# Editing a minibinder against Streptomyces DNA primase

Target, Streptomyces DNA primase (possibly a single domain): MADELVTVPVGVAWDVARLPAAEGWRTVQILQNLGEAGPVLLGPKGVEVMVPVGAAHDWDLPGARVLARAEHVDVPPPRVVAPHTRHRHTWIVPPTGEPAVLTDADALYGAYAAALATGASAR

Starting minibinder: MTKEEAFKELKKKLLEIIERAPNESYDQIFGIALAEIWELEDEVEEDETLKKLIEIADKRDSDKFDGDYESFKKKMKELVKEVLEALAQ

Co-folded model of the target and the binder:
């Protein structure tokens, strides 16, 4: 039996920062190395990082977008983890039990900025 | 961006992924490679080559993959080969 995606509204339990796939992956590696990564989803629109509601309000980095409350994200069950996908979606960092510990928005901003700067020299 | 620029950028990114993927994160980076292809649906208007590229990526959607780094390299080389063949048409 295939598990279906669940459509979840942005702005209720968490907000979402959407990053381009390659830069987003580097960002997540930085956060994981620091022990700061909360849930991270990969989908056909890129890497989507769950942050506390309202925390990423004034983002100004290129390529990144904070999703609006009118938007939704489709999420697979927590057990669908890379490299496995369902309907083009997978968790890079699956949500954990109790209230999931979300990625701190300032930490995410700094990690993404670092990923952009490092990518300039490597790309 | 034009479709030609998008396809060229996709080729560049996939070749860089094969060359530079870290051993310890190969399973995640395979998903990133698929997402790079899927993202083209938002960047390129309906196109016969785009349709083939999406089909190539979708063949690997829901794939069961008990992989190690060698299995990842094999799957990536096969993906890139199919992408390059589609781009050459």
């Amino acid at each position: 039996m295939a598990d279906e995606l669940v459509t979840v509204p942005v702005g209720v339990a968490w907000d979402v920062a959407r990053l381009p796939a390659a830069e987003g992956w580097r960002t997540v590696q930085i956060l994981q190395n620091l022990g700061e990564a909360g849930p991270v989803l990969l989908g056909p629109k890129g890497v989507e990082v769950m942050v506390p509601v309202g925390a990423a309000h004034d983002w100004d980095l290129p390529g990144a977008r904070v999703l609006a409350r009118a938007e939704h994200v489709d999420v697979p069950p927590p057990r669908v983890v890379a490299p496995h996908t369902r309907h083009r979606h997978t968790w890079i960092v699956p949500p954990t039990g109790e209230p999931a510990v979300l990625t701190d928005a300032d930490a995410l901003y700094g990690a993404y900025a670092a990923a952009l700067a490092t990518g300039a020299s490597a790309r | 961006m034009t479709k030609e620029e998008a396809f060229k950028e996709l080729k560049k990114k996939l070749l860089e992924i094969i060359e530079r993927a870290p051993n310890e994160s190969y399973d995640q980076i395979f998903g990133i490679a698929l997402a790079e292809i899927w993202e083209l649906e938002d960047e390129v208007e309906e196109d016969e080559t785009l349709k083939k590229l999406i089909e190539i990526a979708d063949k690997r959607d829901s794939d069961k993959f008990d992989g190690d780094y060698e299995s990842f390299k094999k799957k990536m080389k096969e993906l890139v080969k199919e992408v390059l063949e589609a781009l050459a048409q």

Every structure below, and every gain, loss or lack of change in binding, was a computational estimate rather than a measurement.

## Pro22Leu and Ser62Asn

Predicted binding under Pro22Leu and Ser62Asn was severely impaired. In the parent, the best design so far, loop residue Pro22 rested against target Trp25, and the Ser62 backbone hydrogen-bonded to target Thr85. The mutant could not be placed reliably. Either edit may have altered a loop shape that supported these contacts.

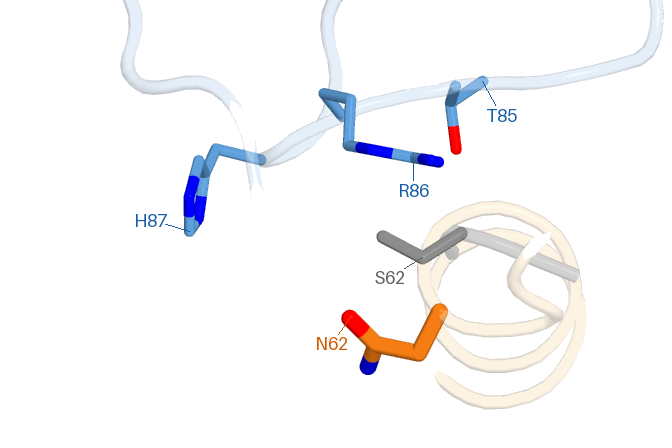
Ser62Asn overlaid on the parent's pose near target Thr85, Arg86 and His87, with the old side chain gray, the new one orange and target residues blue. In every panel, a dashed line is a polar contact in that particular model; the description keeps to bonds found in a majority of the models.

## Gln28Tyr and Phe65Ile

Gln28Tyr and Phe65Ile left predicted binding about where it was. On helix 2, Tyr28 traded glutamine's hydrogen bonds to target Trp25 and Gln29 for packing against Trp25 and Val28, still touching Ile92. Loop residue Ile65 kept target Pro83 but lost the backbone hydrogen bond to His84. Binder Glu16 gained a salt bridge to target Arg26. Gains and losses may have cancelled, and the parent was kept.

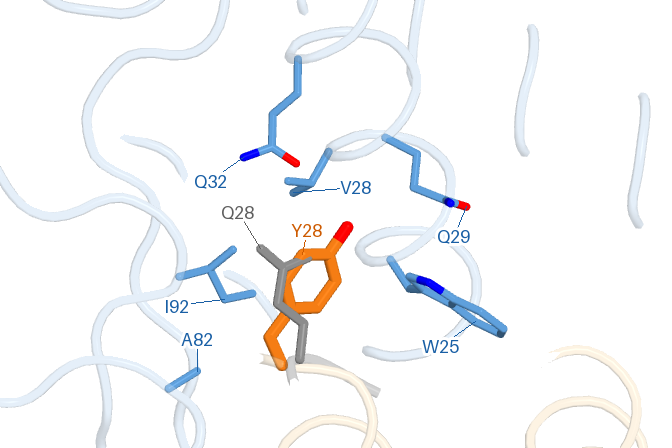
Gln28Tyr with target Trp25, Val28, Gln29 and Ile92.

## Ile32Phe and Phe65Arg

Relative to the parent, Ile32Phe and Phe65Arg made the modelled interaction far weaker, with no dependable pose. Ile32, on helix 2, had sat against target Ala21, Trp25 and Leu42. A phenyl ring may have crowded that patch, while Arg65 put a charge where phenylalanine had met target Pro83.

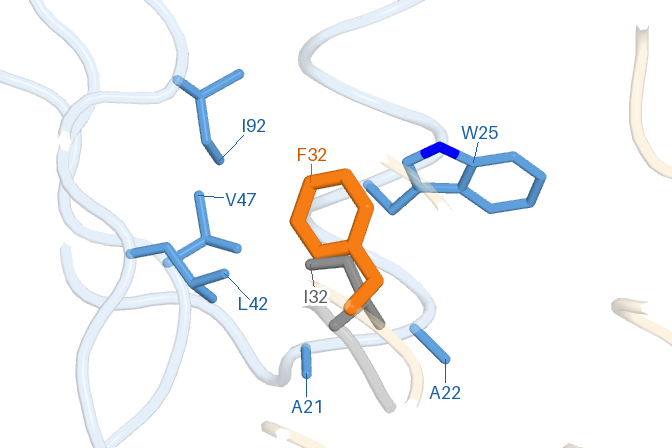
Ile32Phe with target Ala21, Trp25 and Leu42.

## Ala35Glu and Asp58Glu

For Ala35Glu with Asp58Glu, the computed call was much worse, and the binding mode was uncertain. Ala35, on helix 2, had touched target Leu42, a nonpolar neighbor probably ill suited to a carboxylate. On helix 3, Glu58 kept the charge that had paired with target Arg88 but lengthened its reach.

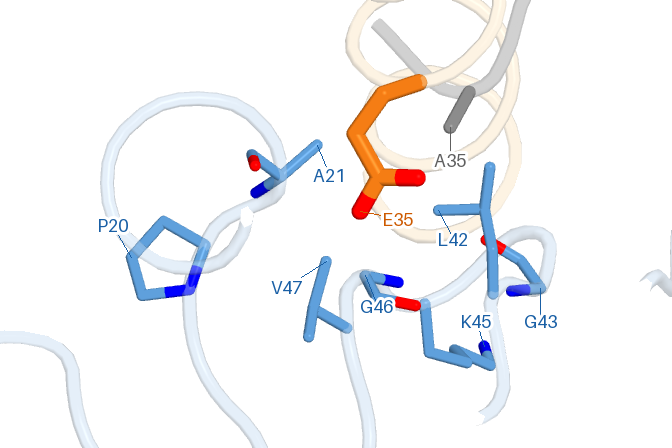
Ala35Glu overlaid on the parent's pose near target Ala21, Leu42 and Gly43.

## Ile32Leu and Asp58Leu

Predicted affinity for the Ile32Leu and Asp58Leu mutant fell sharply, and no convincing complex emerged. Leu58 could not reproduce aspartate's salt bridge to target Arg88. Leu32 kept isoleucine's size but moved its branch point, possibly spoiling the fit against target Trp25 and Leu42.

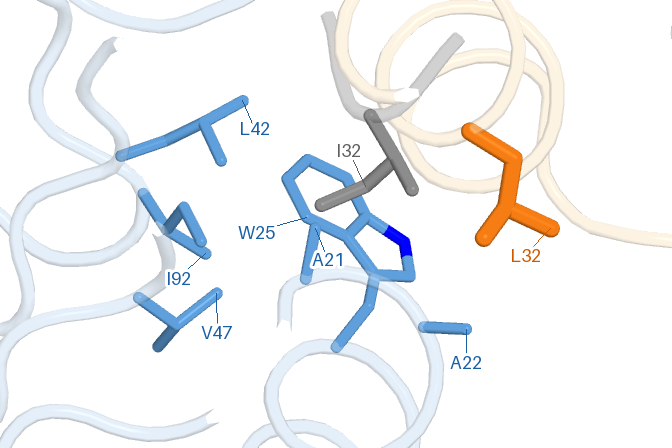
Ile32Leu with target Ala21, Trp25 and Leu42.

## Gln28Lys and Glu39Asp

Modelled binding under Gln28Lys and Glu39Asp was greatly impaired, leaving the pose unresolved. Glu39, on helix 2, had hydrogen-bonded to the target's Ala21 backbone and lain against Lys45, and aspartate may have been too short for that. Lys28 brought a charge beside target Trp25 and Ile92.

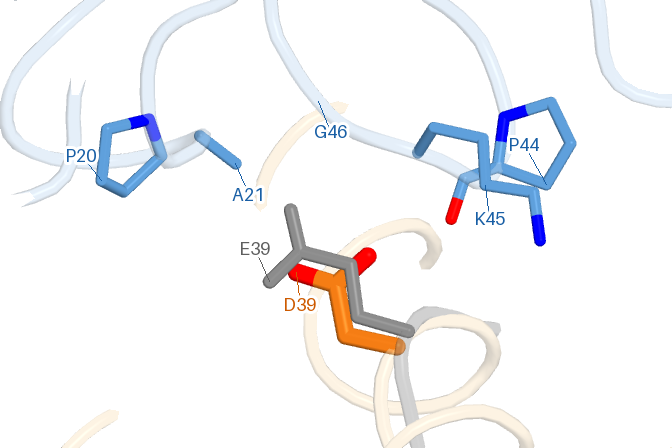
Glu39Asp overlaid on the parent's pose near target Ala21 and Lys45.

## Trp38Gln and Asp42Gln

Trp38Gln and Asp42Gln, both on helix 2, shifted predicted binding very unfavorably. No trustworthy pose remained. The edits removed the broad ring lying against target Pro44 and Arg88 and the charge paired with target Lys45. Either loss could have mattered.

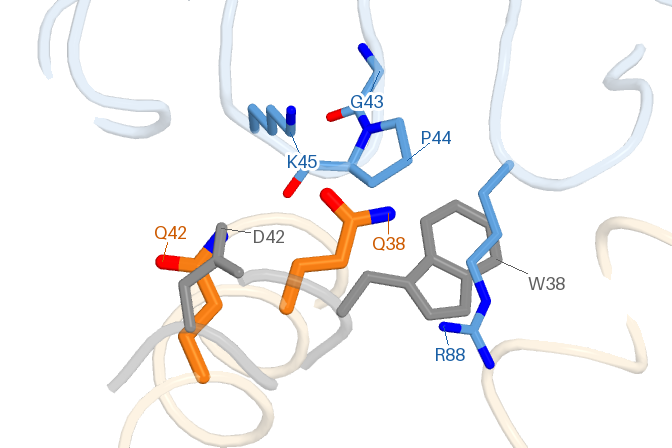
Trp38Gln and Asp42Gln with target Pro44, Lys45 and Arg88.

## Glu39Asp and Lys64Leu

Against the parent, Glu39Asp and Lys64Leu made the computed interaction much weaker, without a settled placement. Loop residue Lys64 had only grazed target His84. That made the shortened side chain at binder position 39 the likelier cause, though it was never tested alone.

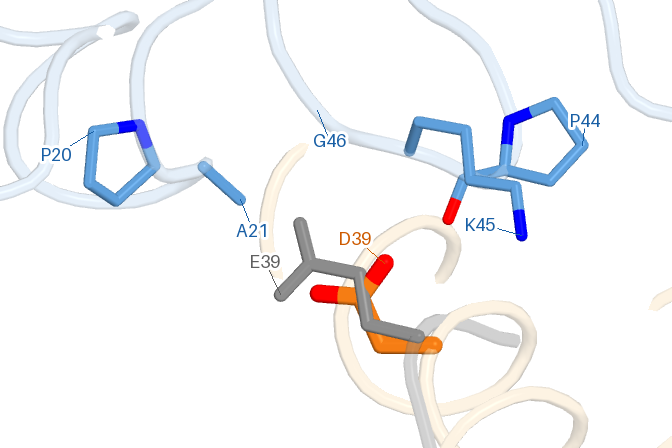
Glu39Asp with target Ala21, Lys45 and Gly46.

## Arg20Glu and Phe65Ile

The predicted call on Arg20Glu with Phe65Ile was far worse, with no credible pose. Arg20, on helix 1, had lain near target Arg26, so reversing its charge should have relieved repulsion. Ile65 had been tolerated alongside Tyr28. The parent's contacts did not explain this result.

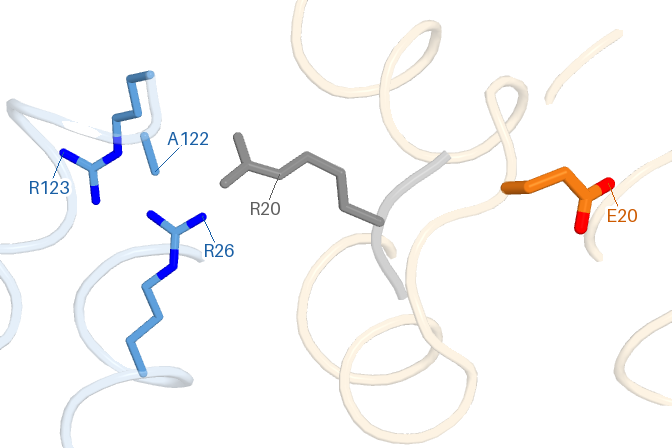
Arg20Glu overlaid on the parent's pose near target Arg26, Ala122 and Arg123.

## Ile32Val and Glu39Gln

Predicted affinity for the Ile32Val and Glu39Gln mutant went up. Val32 kept target Ala21 and Trp25, exchanging Leu42 for Ala22. Gln39 retained the Ala21 backbone hydrogen bond and the Lys45 contact, and added packing and a backbone hydrogen bond at target Gly46. Unlike a charged carboxylate, an amide can donate to backbone carbonyls, which may have helped. Binder Lys13 also gained a salt bridge to target Glu23. The edits' shares could not be separated, and both entered the new parent.

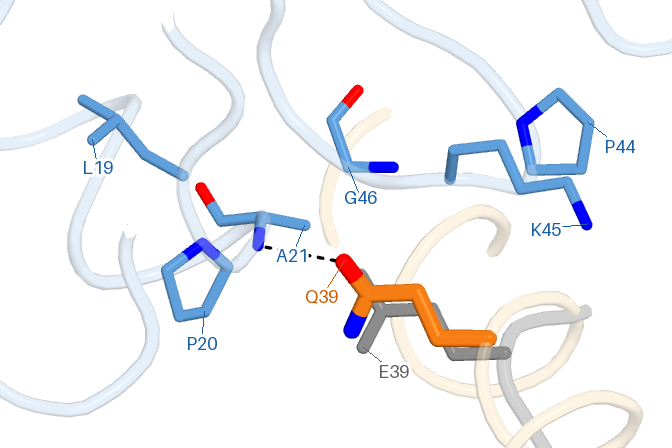
Glu39Gln with target Ala21, Lys45 and Gly46.

## Trp38Phe and Phe65Tyr

Binding under Trp38Phe and Phe65Tyr was predicted to be badly impaired, and the arrangement was unclear. Phe38 offered less ring surface to target Pro44 and Arg88. Tyr65 added a hydroxyl where phenylalanine had met target Pro83 and His84. Keeping both positions aromatic was not enough.

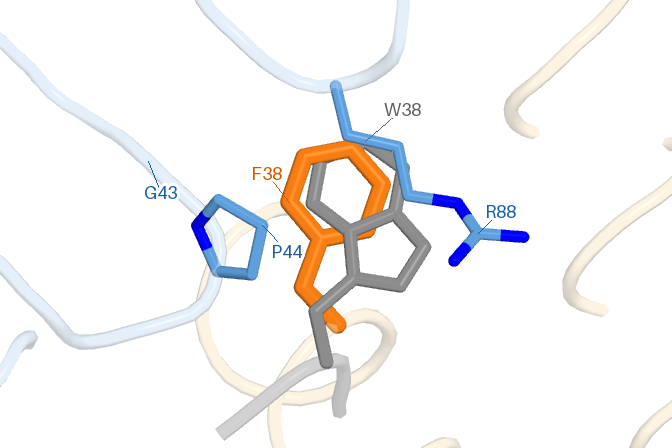
Trp38Phe with target Gly43, Pro44 and Arg88.

## Glu41Lys and Asp61Glu

Glu41Lys and Asp61Glu shifted modelled binding steeply downward, yielding no reliable complex. On helix 2, Lys41 replaced a salt-bridge partner of target Arg88 with a like charge. Loop residue Asp61 had hydrogen-bonded to target Thr85 and the Arg88 backbone while touching His87, a geometry that glutamate might overshoot.

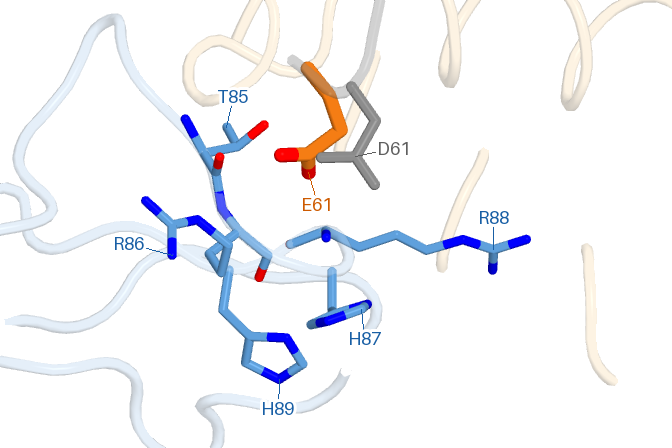
Asp61Glu overlaid on the parent's pose near target Thr85, His87 and Arg88.

## Asp27Trp and Val32Tyr

Compared with the parent, Asp27Trp and Val32Tyr made the predicted interaction far weaker, and docking was ambiguous. Both added bulk to helix 2, where Asp27 had touched target Pro83 and Val32 had fitted against Ala21, Ala22 and Trp25. As with Phe32, crowding was plausible.

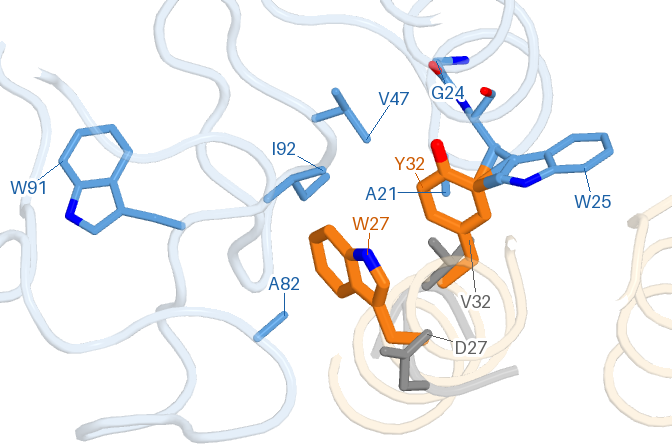
Val32Tyr and Asp27Trp with target Ala21, Trp25 and Ala82.

## Lys13Phe and Glu41Arg

For Lys13Phe with Glu41Arg, the modelled call was much worse, with no firm pose. Phe13, on helix 1, could not form lysine's salt bridge to target Glu23, and Arg41 would be expected to repel target Arg88.

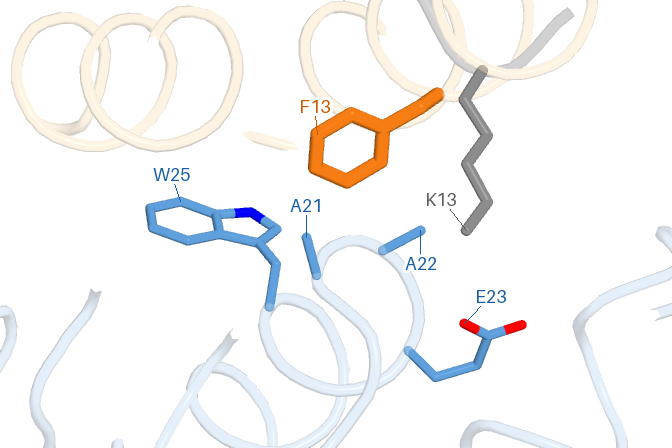
Lys13Phe with target Ala22, Glu23 and Trp25.

## Glu41Arg and Asp63Gln

Expected affinity for the Glu41Arg and Asp63Gln mutant dropped heavily, and its position on the target was undetermined. Loop residue Asp63 had formed a salt bridge with target Arg86, as Glu41 had with Arg88. Losing both acids probably suited this basic loop poorly.

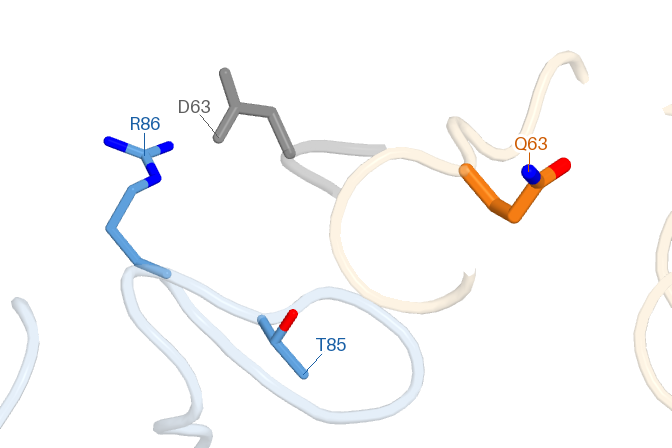
Asp63Gln overlaid on the parent's pose near target Thr85 and Arg86.

## Asp27Trp and Asp63Gln

Computed binding under Asp27Trp and Asp63Gln was strongly impaired. Trp27 still touched target Pro83, but Gln63 lost the Arg86 salt bridge and found no lasting replacement. Binder Asp61 lost its packing against target His87 and Arg88, and Gln39 its packing against Gly46, suggesting a loosening beyond the edited sites.

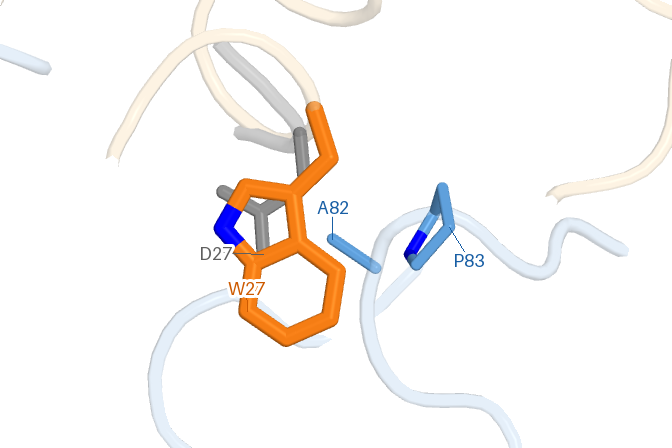
Asp27Trp with target Ala82 and Pro83.

## Asp27Asn and Gly31Pro

Asp27Asn and Gly31Pro shifted predicted binding favorably. Asn27 stayed against target Pro83. Gly31 had only brushed target Leu42, whereas Pro31 nestled against Leu42, Ala82, Pro83 and Thr90. Proline often strains a helix, but here, early in helix 2, its ring plausibly filled a largely nonpolar gap. Neither edit was tested alone, and both were carried forward.

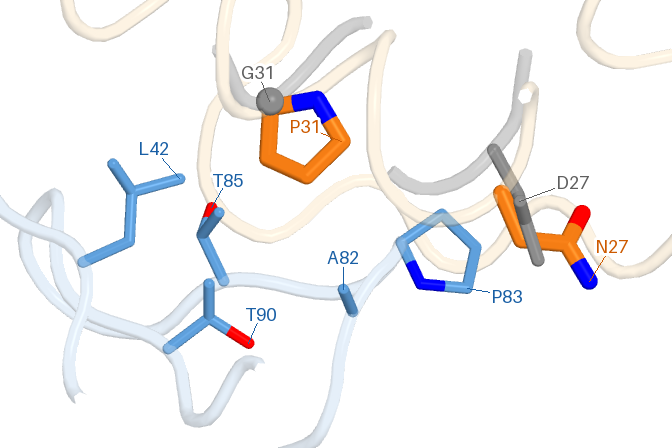
Gly31Pro and Asp27Asn with target Leu42, Ala82, Pro83 and Thr90.

## Trp38Tyr and Lys81Glu

Relative to the parent, Trp38Tyr and Lys81Glu made the modelled interaction weaker. Tyr38 still met target Pro44 and Arg88, but binder Asp42 and Asp61 lost packing against target Lys45 and His87, respectively. Position 81, on helix 4, made no persistent target contact before or after, so the smaller ring seemed the likelier cause.

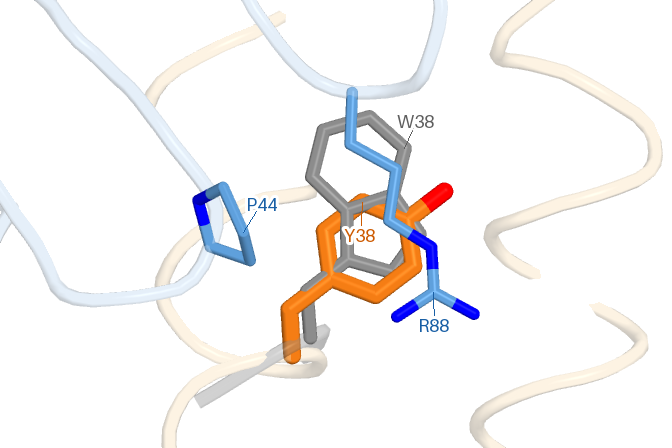
Trp38Tyr with target Pro44 and Arg88.

## Arg20Glu and Ile54Asp

The computed call on Arg20Glu with Ile54Asp was far worse. Arg20 had skimmed target Thr118, and Glu20 gained a salt bridge to Arg26. Position 54, on helix 3, only grazed target Arg88 either way. Binder Asn27 gained a hydrogen bond to the target's Ala82 backbone, but Pro31, Asp42 and Asp61 lost packing against target Ala82, Lys45 and His87, respectively. Asp54 may have disturbed the binder's own packing, although Glu20 had also appeared in an earlier poor mutant.

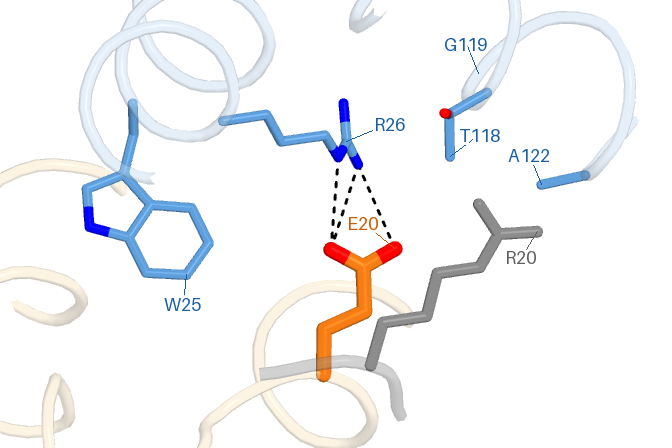
Arg20Glu with target Trp25, Arg26 and Thr118.

## The final design

The best design carried Asp27Asn, Gly31Pro, Ile32Val and Glu39Gln. It was predicted to bind far better than the start, with a confidently modelled interface.

Final sequence: MTKEEAFKELKKKLLEIIERAPNESYNQIFPVALAEIWQLEDEVEEDETLKKLIEIADKRDSDKFDGDYESFKKKMKELVKEVLEALAQ

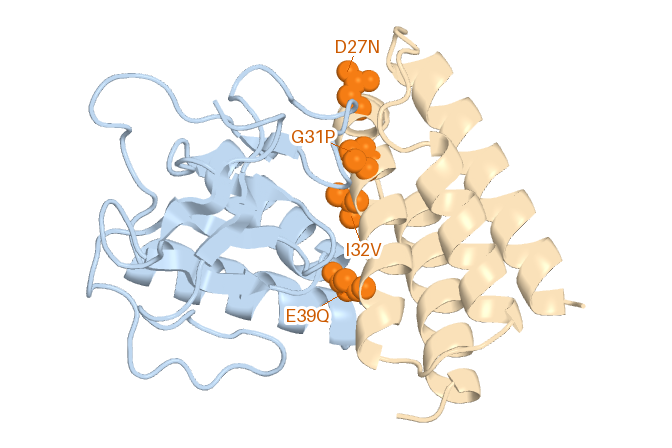
The final complex, with the target pale blue, the binder pale orange and side chains that differ from the start as orange spheres.

## What the predictions favored

Because edits came in pairs, preferences at single positions remained inferences.

Binder helix 2 carried much of the interface. Against the target surface formed by Ala21, Trp25, Leu42 and Pro83, the predictions favored compact side chains: Asn27, Pro31, a β-branched residue at 32 and Ala35. Gln28 hydrogen-bonded to target Trp25, though tyrosine was tolerated there. Further along, they favored tryptophan's large ring at 38, against target Pro44 and Arg88, and a full-length amide at 39, reaching the target backbone around Ala21 and Gly46.

Charge pairing surrounded this core. Binder Glu41 and Asp58 met target Arg88, Asp42 met Lys45, and Lys13 met Glu23. The binder's Asp61–Ser62–Asp63 loop hydrogen-bonded along target His84 to Arg88, and no mutant that altered it was predicted to do well.

The predictions argued against rings or leucine at binder position 32, tryptophan at 27, smaller side chains at 38 or 39, positive charge at 41 and removing the acids facing the target's basic residues. A new salt bridge at the edge did not ensure better predicted binding.